The target was a head-tail adaptor protein from Bacillota, or possibly one domain of it.

Target sequence: MLEVAHLFKPSTLIFNTIIHIQNRKQTIVNGAPDIDYVDADPALDYCNWKGRGGTESIQAGSLIVYDTAELTMWYRPDISERDRVLLNDDPSKVYEIINIENVEMRNQYMILKVQRVVNA

Starting binder sequence: MKFISRVDKYKDGDDDIYNVDVQLVDEETGELKGQVQYFIFADGEIEQNNPAGELSEEELEEILEEAIKAFEEFIQ

Backbone model:
């Protein structure tokens, strides 16, 4: 493990995709929960974006198609599951972060699994 | 153009390791032009990931200078 960690070079991936990161914030409006998304600081970041193709599920008798991807990016502590990212800073391409992995718990880079619903 | 830098400290065994991330951002548009991440190890070795974005040699030198400045301010 130690020798593998010393030989580990996170630079083998190409980070050429820009994402816009927004943190999920829950507030109370008129006594009810309200969900908002605010820009992270910094809001933009580079990642390696690997599309995983469509994933299908049946919910309440309806077919739902998810667009999923796996992102690799440099570690930052201010991203959590349920935050969202905009692919290429495009507001029409909003993905929810469903899982975050801090690779080998080393705080060097992280893998995000993200998804959006393609059909409603 | 402006720099946005972050320094994070974490442990690897008994050693401190520092992750220094520097972004070069267009002040007028807010667009991210490039980004470089550095790891500064306990023995003083600095490693960097491949630069992201289209950065000139001059911009890479400026980013490194900013990374060192941010690191030094962090550990004062």
């Amino acid at each position: 493990m130690l020798e593998v960690a010393h030989l580990f070079k996170p630079s083998t991936l190409i980070f050429n995709t820009i994402i816009h990161i927004q943190n999920r914030k829950q507030t109370i409006v008129n006594g009810a929960p309200d969900i908002d998304y605010v820009d992270a600081d910094p809001a933009l970041d580079y990642c390696n974006w690997k599309g995983r193709g469509g994933t299908e599920s049946i919910q309440a008798g309806s077919l739902i198609v998810y667009d999923t991807a796996e992102l690799t990016m440099w570690y930052r502590p201010d991203i959590s599951e349920r935050d969202r990212v905009l692919l290429n800073d495009d507001p029409s391409k909003v993905y929810e972060i469903i899982n975050i992995e801090n690779v080998e718990m080393r705080n060097q880079y992280m893998i995000l699994k993200v998804q959006r619903v393609v059909n409603a | 153009m402006k720099f946005i830098s972050r320094v994070d400290k974490y442990k690897d065994g008994d050693d401190d390791i520092y992750n220094v991330d520097v972004q070069l951002v267009d002040e007028e548009t807010g667009e991210l032009k490039g980004q470089v991440q550095y790891f500064i190890f306990a023995d003083g070795e600095i490693e960097q990931n491949n630069p992201a974005g289209e950065l000139s040699e001059e911009e890479l030198e400026e980013i490194l200078e900013e990374a060192i400045k941010a690191f030094e301010e962090f550990i004062q």

All structures and binding effects described here, however plausible, were computed rather than measured.

## Round 1: positions 31 and 39

Glu31→His/Phe39→Asn left predicted affinity essentially unchanged. Binder loop position 31 had no lasting target contact with either side chain. Phe39, in the third strand, had rested against target Gln108, and the smaller asparagine gave this up, apparently at little cost. The starting design remained the reference.

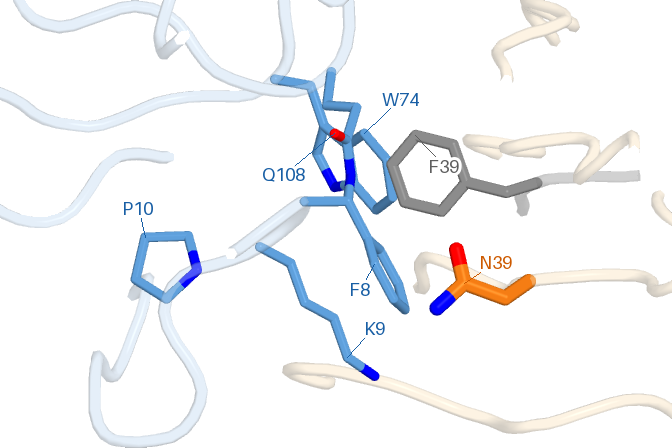
Phe39→Asn near target Trp74 and Gln108, with the old side chain gray, the new one orange and target residues blue. Throughout, dashed lines are the polar contacts of just the one model drawn; the text goes by what most predictions agree on, which may be fewer bonds.

## Round 2: positions 8 and 37

With Asp8→Phe/Gln37→Asn, predicted affinity was higher. In the binder's first strand, Asp8 had lain against target Pro77, and phenylalanine reached Tyr75 as well. An aromatic ring probably suited these cyclic side chains better than a carboxylate did. The shorter Asn37 retained the third strand's contact with target Trp74. The binder also shifted, pairing its Arg6 with target Asp45 in a salt bridge. Both edits entered the reference.

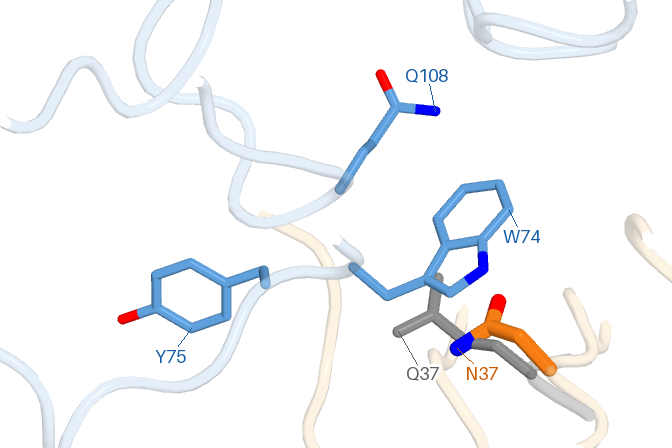
Gln37→Asn beside target Trp74, Tyr75 and Gln108.

## Round 3: positions 47 and 50

Glu47→Asn/Asn50→Arg was predicted to be helpful. The binder's fourth strand lost a salt bridge from Glu47 to target Lys9, and loop position 50 exchanged a hydrogen bond to the backbone of target Leu13 for packing against Ile14. Arginine's long aliphatic stem may have suited that nonpolar neighbor. Elsewhere, the backbone of binder Lys9 gained a hydrogen bond to target Asn107. The pair was carried forward.

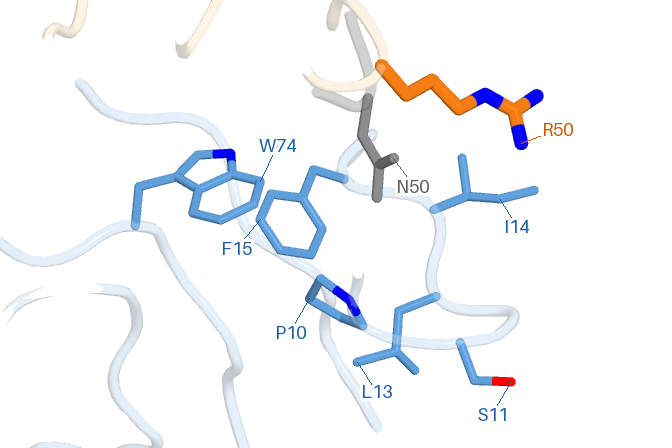
Arg replacing Asn50, with target Ser11, Leu13, Ile14 and Phe15.

## Round 4: positions 6 and 53

The Arg6→Ser/Gly53→Met variant was expected to be a much weaker binder, and no reliable complex was modelled. Binder Arg6 had packed against target Pro42 and Arg76 and paired with Asp45, a reach and charge that serine lacks. Binder Gly53 had only grazed target Tyr46, but methionine might have crowded the loop. The reference stood.

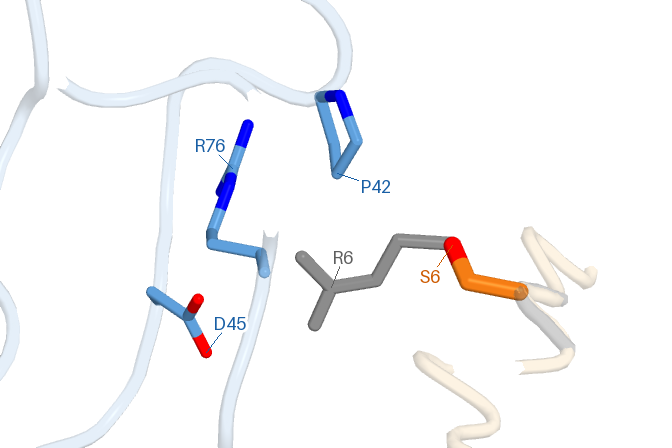
Arg6→Ser, overlaid on the earlier pose, with target Pro42, Asp45 and Arg76.

## Round 5: positions 52 and 62

Predicted affinity was far lower after Ala52→Ser/Glu62→Leu, and the binder's placement became uncertain. Its Ala52 had set a methyl group against target Tyr46, where a hydroxyl may have been less welcome. Glu62, in the binder's helix, had no regular target contact, though an effect on the fold could not be excluded. Neither edit was kept.

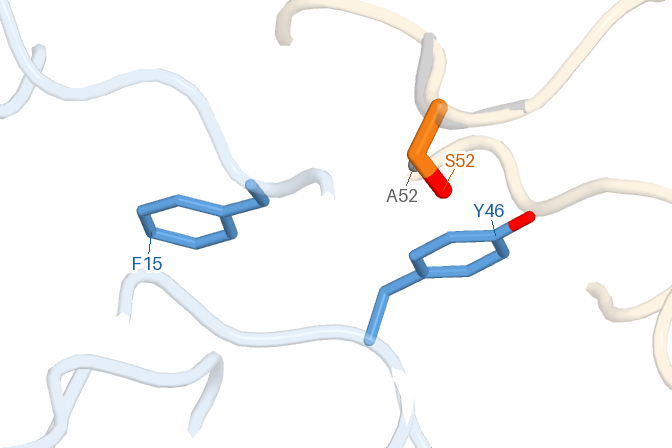
Ala52→Ser, superposed on the earlier pose, near target Phe15 and Tyr46.

## Round 6: positions 37 and 65

Asn37→Gln/Glu65→Lys was predicted to be very harmful. The restored glutamine still met target Trp74, but the binder moved, losing contacts between its first strand and target Tyr75, Asn107 and Gln108. Since helix position 65 stayed clear of the target, the extra methylene at 37 was the likelier cause, although it was not tested alone. The pair was dropped.

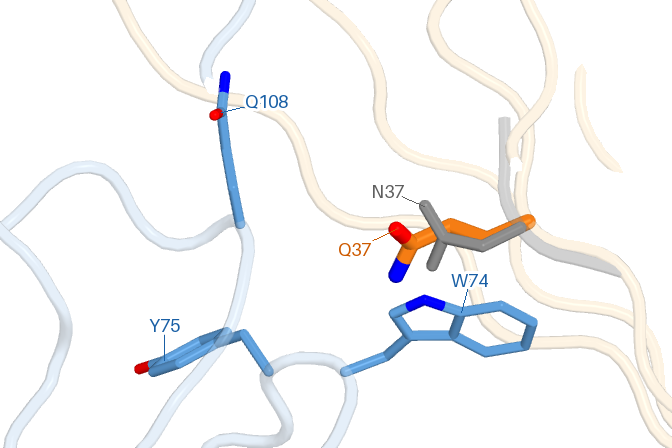
Asn37→Gln with target Trp74, Tyr75 and Gln108.

## Round 7: positions 9 and 32

Lys9→Tyr/Leu32→Val gave a much lower predicted affinity and was discarded. Binder position 9 lost its backbone hydrogen bond to target Asn107. The binder's loop residue Leu32 had spanned target Leu44, Asp45 and Tyr46. Valine gained a backbone hydrogen bond to Tyr46 but no longer covered Asp45, suggesting that it filled this site less well.

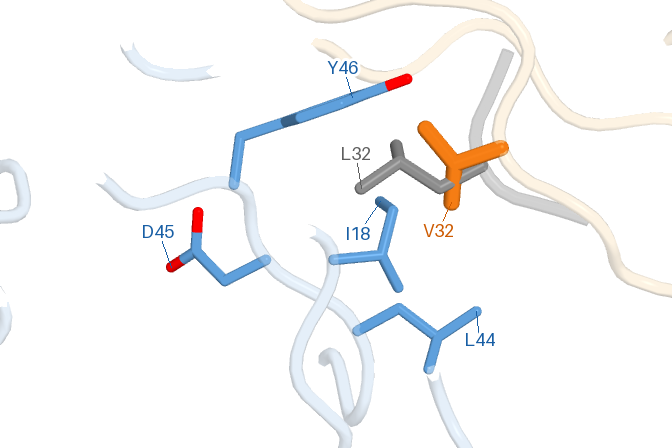
Leu32→Val near target Ile18, Leu44, Asp45 and Tyr46.

## Round 8: positions 12 and 47

Asp12→Ser/Asn47→Arg was expected to make a far weaker binder, and it yielded no dependable binding geometry. Binder Asp12 had merely brushed target His6 and Arg106, while Asn47 had no persistent partner, so the contacts explained little. A more positive binder might have been repelled near target Lys9 and Arg106. The reference was retained.

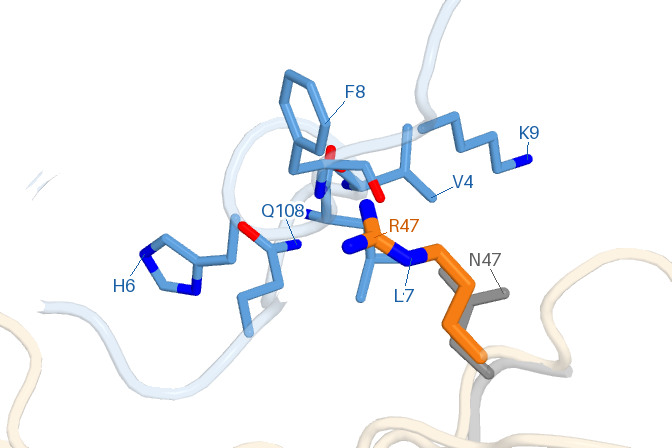
Asn47→Arg, placed on the earlier pose, with target His6, Phe8, Lys9 and Gln108.

## Round 9: positions 4 and 9

Ile4→Arg/Lys9→Gly was predicted to be harmless, though no improvement, and was not adopted. Binder Arg4 preserved the packing against target Pro42 and added a salt bridge to Asp41. Further along the strand, Gly9 and its neighbors lost hydrogen bonds to the target's Arg106–Gln108 loop. Gains and losses may have cancelled, and lysine itself appeared dispensable at position 9.

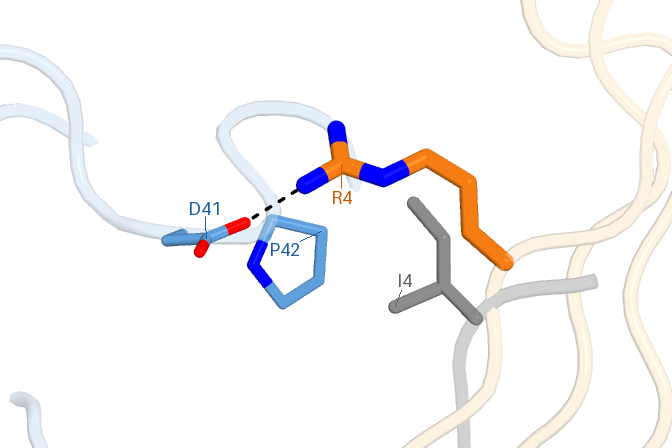
Ile4→Arg beside target Asp41 and Pro42.

## Round 10: positions 19 and 33

For Asn19→Ser/Lys33→Val, predicted affinity was lower, and the reference held. From the binder's second strand, Asn19 had hydrogen-bonded to the backbone of target Asn107 and Gln108. Serine, presumably too short, did not, and binder Lys9 and Lys11 also lost contacts with that loop. Position 33 only skimmed target Tyr46 before and after.

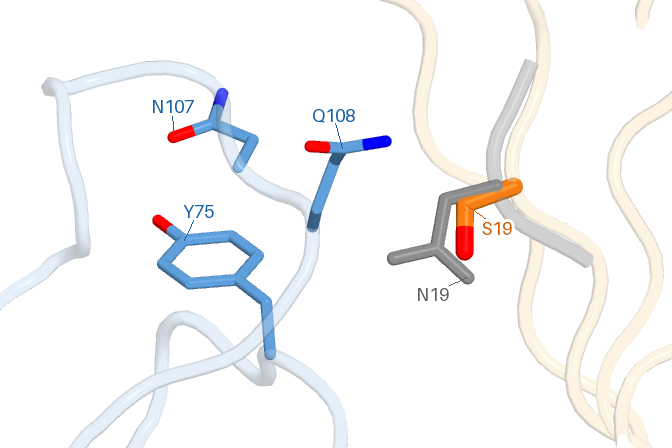
Asn19→Ser with target Tyr75, Asn107 and Gln108.

## Round 11: positions 35 and 50

The Gln35→Asp/Arg50→Tyr pair was predicted to be strongly harmful, leaving no credible docked structure. Binder Gln35, in the third strand, had hydrogen-bonded to target Asp45 and the Tyr46 backbone. Aspartate lacks the amide donor and would bring like charges together, while a rigid tyrosine might not have fitted against target Ile14 as Arg50 had. Both edits were set aside.

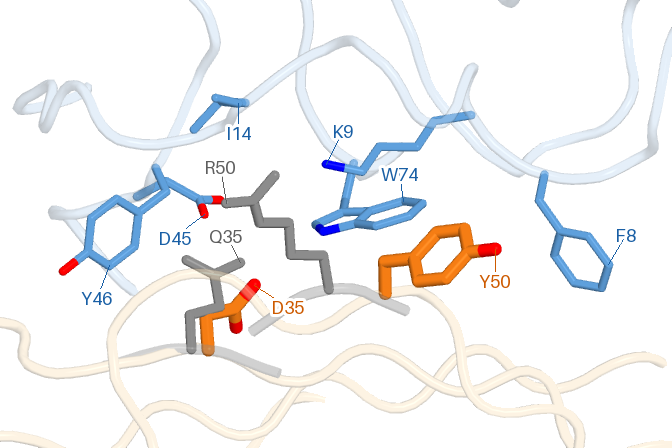
Gln35→Asp/Arg50→Tyr with target Ile14, Asp45, Tyr46 and Trp74.

## Round 12: positions 12 and 32

Although chemically conservative, Asp12→Glu/Leu32→Ile gave a far lower predicted affinity. The binder shifted, neither new residue held a target contact, and binder Lys9 and Lys11 let go of target Asn107 and Arg106. Isoleucine, like valine, branches close to the backbone and may have been unable to reproduce leucine's fit. The reference did not change.

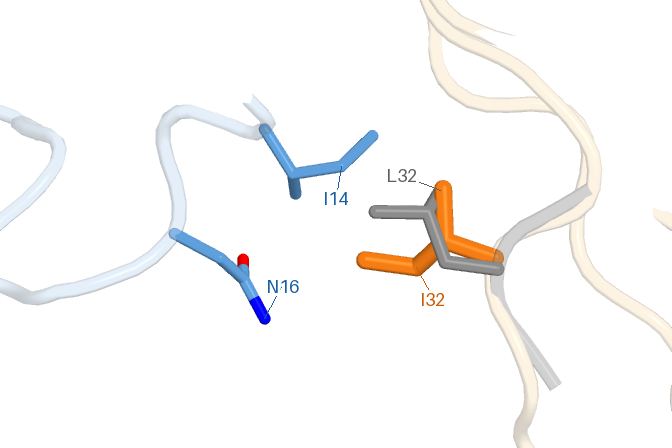
Leu32→Ile near target Ile14 and Asn16, with the old binder laid onto the new pose.

## Round 13: positions 8 and 19

A weaker binder was expected from Phe8→Tyr/Asn19→Leu, which was not kept. Binder Tyr8 covered target Tyr75, Arg76 and Pro77 just as phenylalanine had. Leu19 touched target Gln108, but its side chain could not hydrogen-bond, and binder Lys11 again lost hold of Arg106. Together with round 10, this suggested that the Asn19 amide helped secure the target loop.

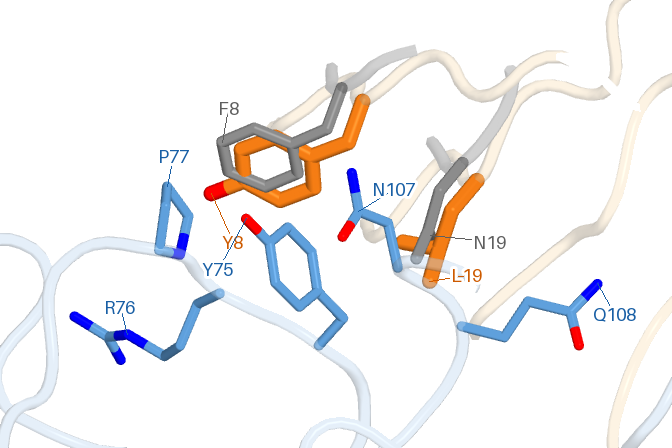
Phe8→Tyr/Asn19→Leu with target Tyr75, Arg76, Pro77, Asn107 and Gln108.

## Round 14: positions 32 and 41

Leu32→Tyr/Phe41→Leu was predicted to be highly harmful, and the model found no convincing placement. Tyrosine may have been too bulky for the site along target Leu44–Tyr46. Binder Phe41, in the third strand, had packed against target Leu2 and Leu7, so its replacement could also have contributed. The variant was abandoned.

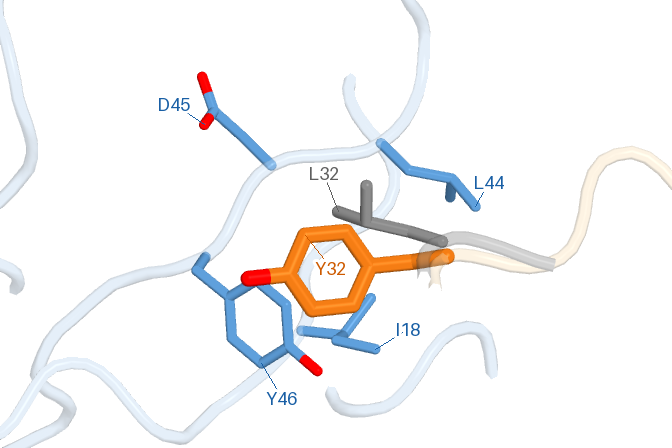
Leu32→Tyr, overlaid on the earlier pose, with target Ile18, Leu44, Asp45 and Tyr46.

## Round 15: positions 32 and 47

With Leu32→Ala/Asn47→Ile, predicted affinity was much lower and the mode of binding was unresolved. Alanine would leave most of leucine's space along target Leu44–Tyr46 empty. Binder Asn47 had no stable target contact to lose, which pointed toward position 32 without proving it responsible. The reference stayed in place.

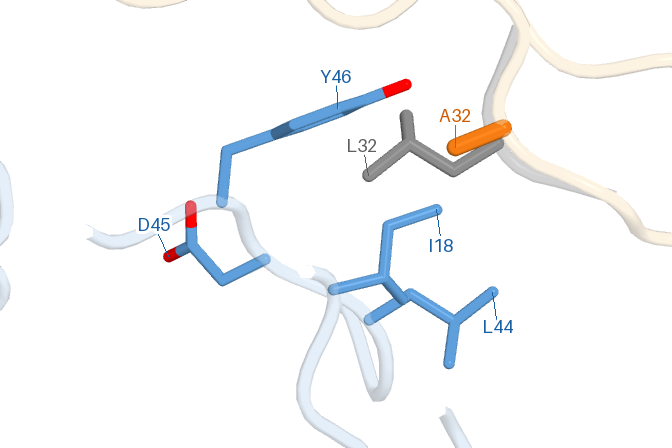
Leu32→Ala near target Ile18, Leu44, Asp45 and Tyr46.

## Round 16: positions 10 and 41

Tyr10→Ala/Phe41→Tyr was expected to make a much stronger binder. Binder Tyr10 had packed against target Arg106 and Gln108 and hydrogen-bonded to the latter. Alanine sat against Asn107 instead, and the backbone of binder Lys11 gained a hydrogen bond to Gln108. Removing the ring may have let strand and loop fit more closely. Binder Tyr41 left target Leu2 and Leu7 and only lightly touched His6 and Phe8. The edits, whose contributions were not separated, both entered the reference.

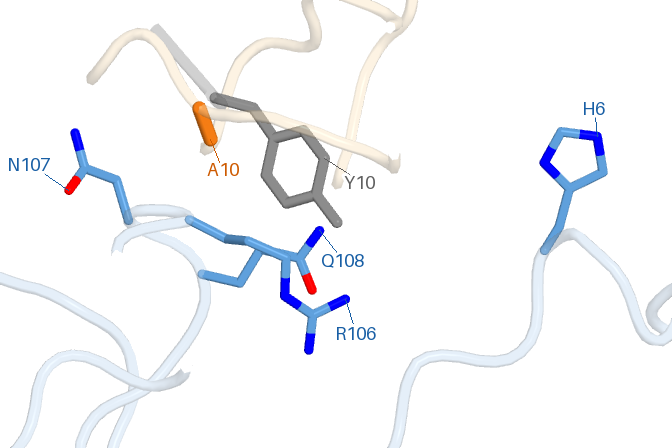
Tyr10→Ala with target His6, Arg106, Asn107 and Gln108.

## The resulting design

The round 16 design was the best overall, carrying Asp8→Phe/Tyr10→Ala/Gln37→Asn/Phe41→Tyr/Glu47→Asn/Asn50→Arg. Its interface was modelled with confidence, and its predicted affinity was far higher than the starting design's.

Final binder sequence: MKFISRVFKAKDGDDDIYNVDVQLVDEETGELKGQVNYFIYADGEINQNRPAGELSEEELEEILEEAIKAFEEFIQ

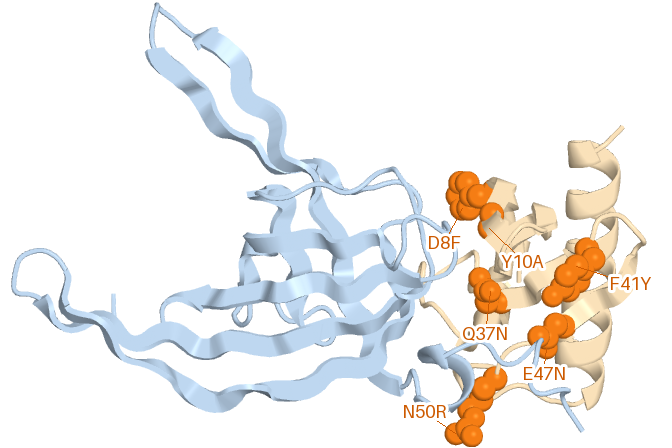
The final complex, with the target pale blue, the binder pale orange and side chains that differ from the start as orange spheres.

## What the target favored

Because edits came in pairs, preferences at single positions remained inferences. Along the target's Arg106–Gln108 loop, the predictions favored backbone hydrogen bonds from binder positions 9 and 11, a small residue at 10, and asparagine at 19. The target's Tyr75–Pro77 patch suited an aromatic ring at binder position 8, and Trp74 a short amide at 37.

Along the target's Pro42–Tyr46 stretch, the favored binder residues were arginine at 6, leucine at 32, glutamine at 35 and alanine at 52. Arginine at 50 covered target Ile14, while Asn47 and Tyr41 accompanied predicted gains near target Phe8.

The predictions argued against changing the size or branching of binder Leu32, replacing its Asn19 or Asp12, lengthening Asn37, or setting an acid opposite target Asp45. Side-chain shape and backbone hydrogen bonding appeared to matter more than added salt bridges.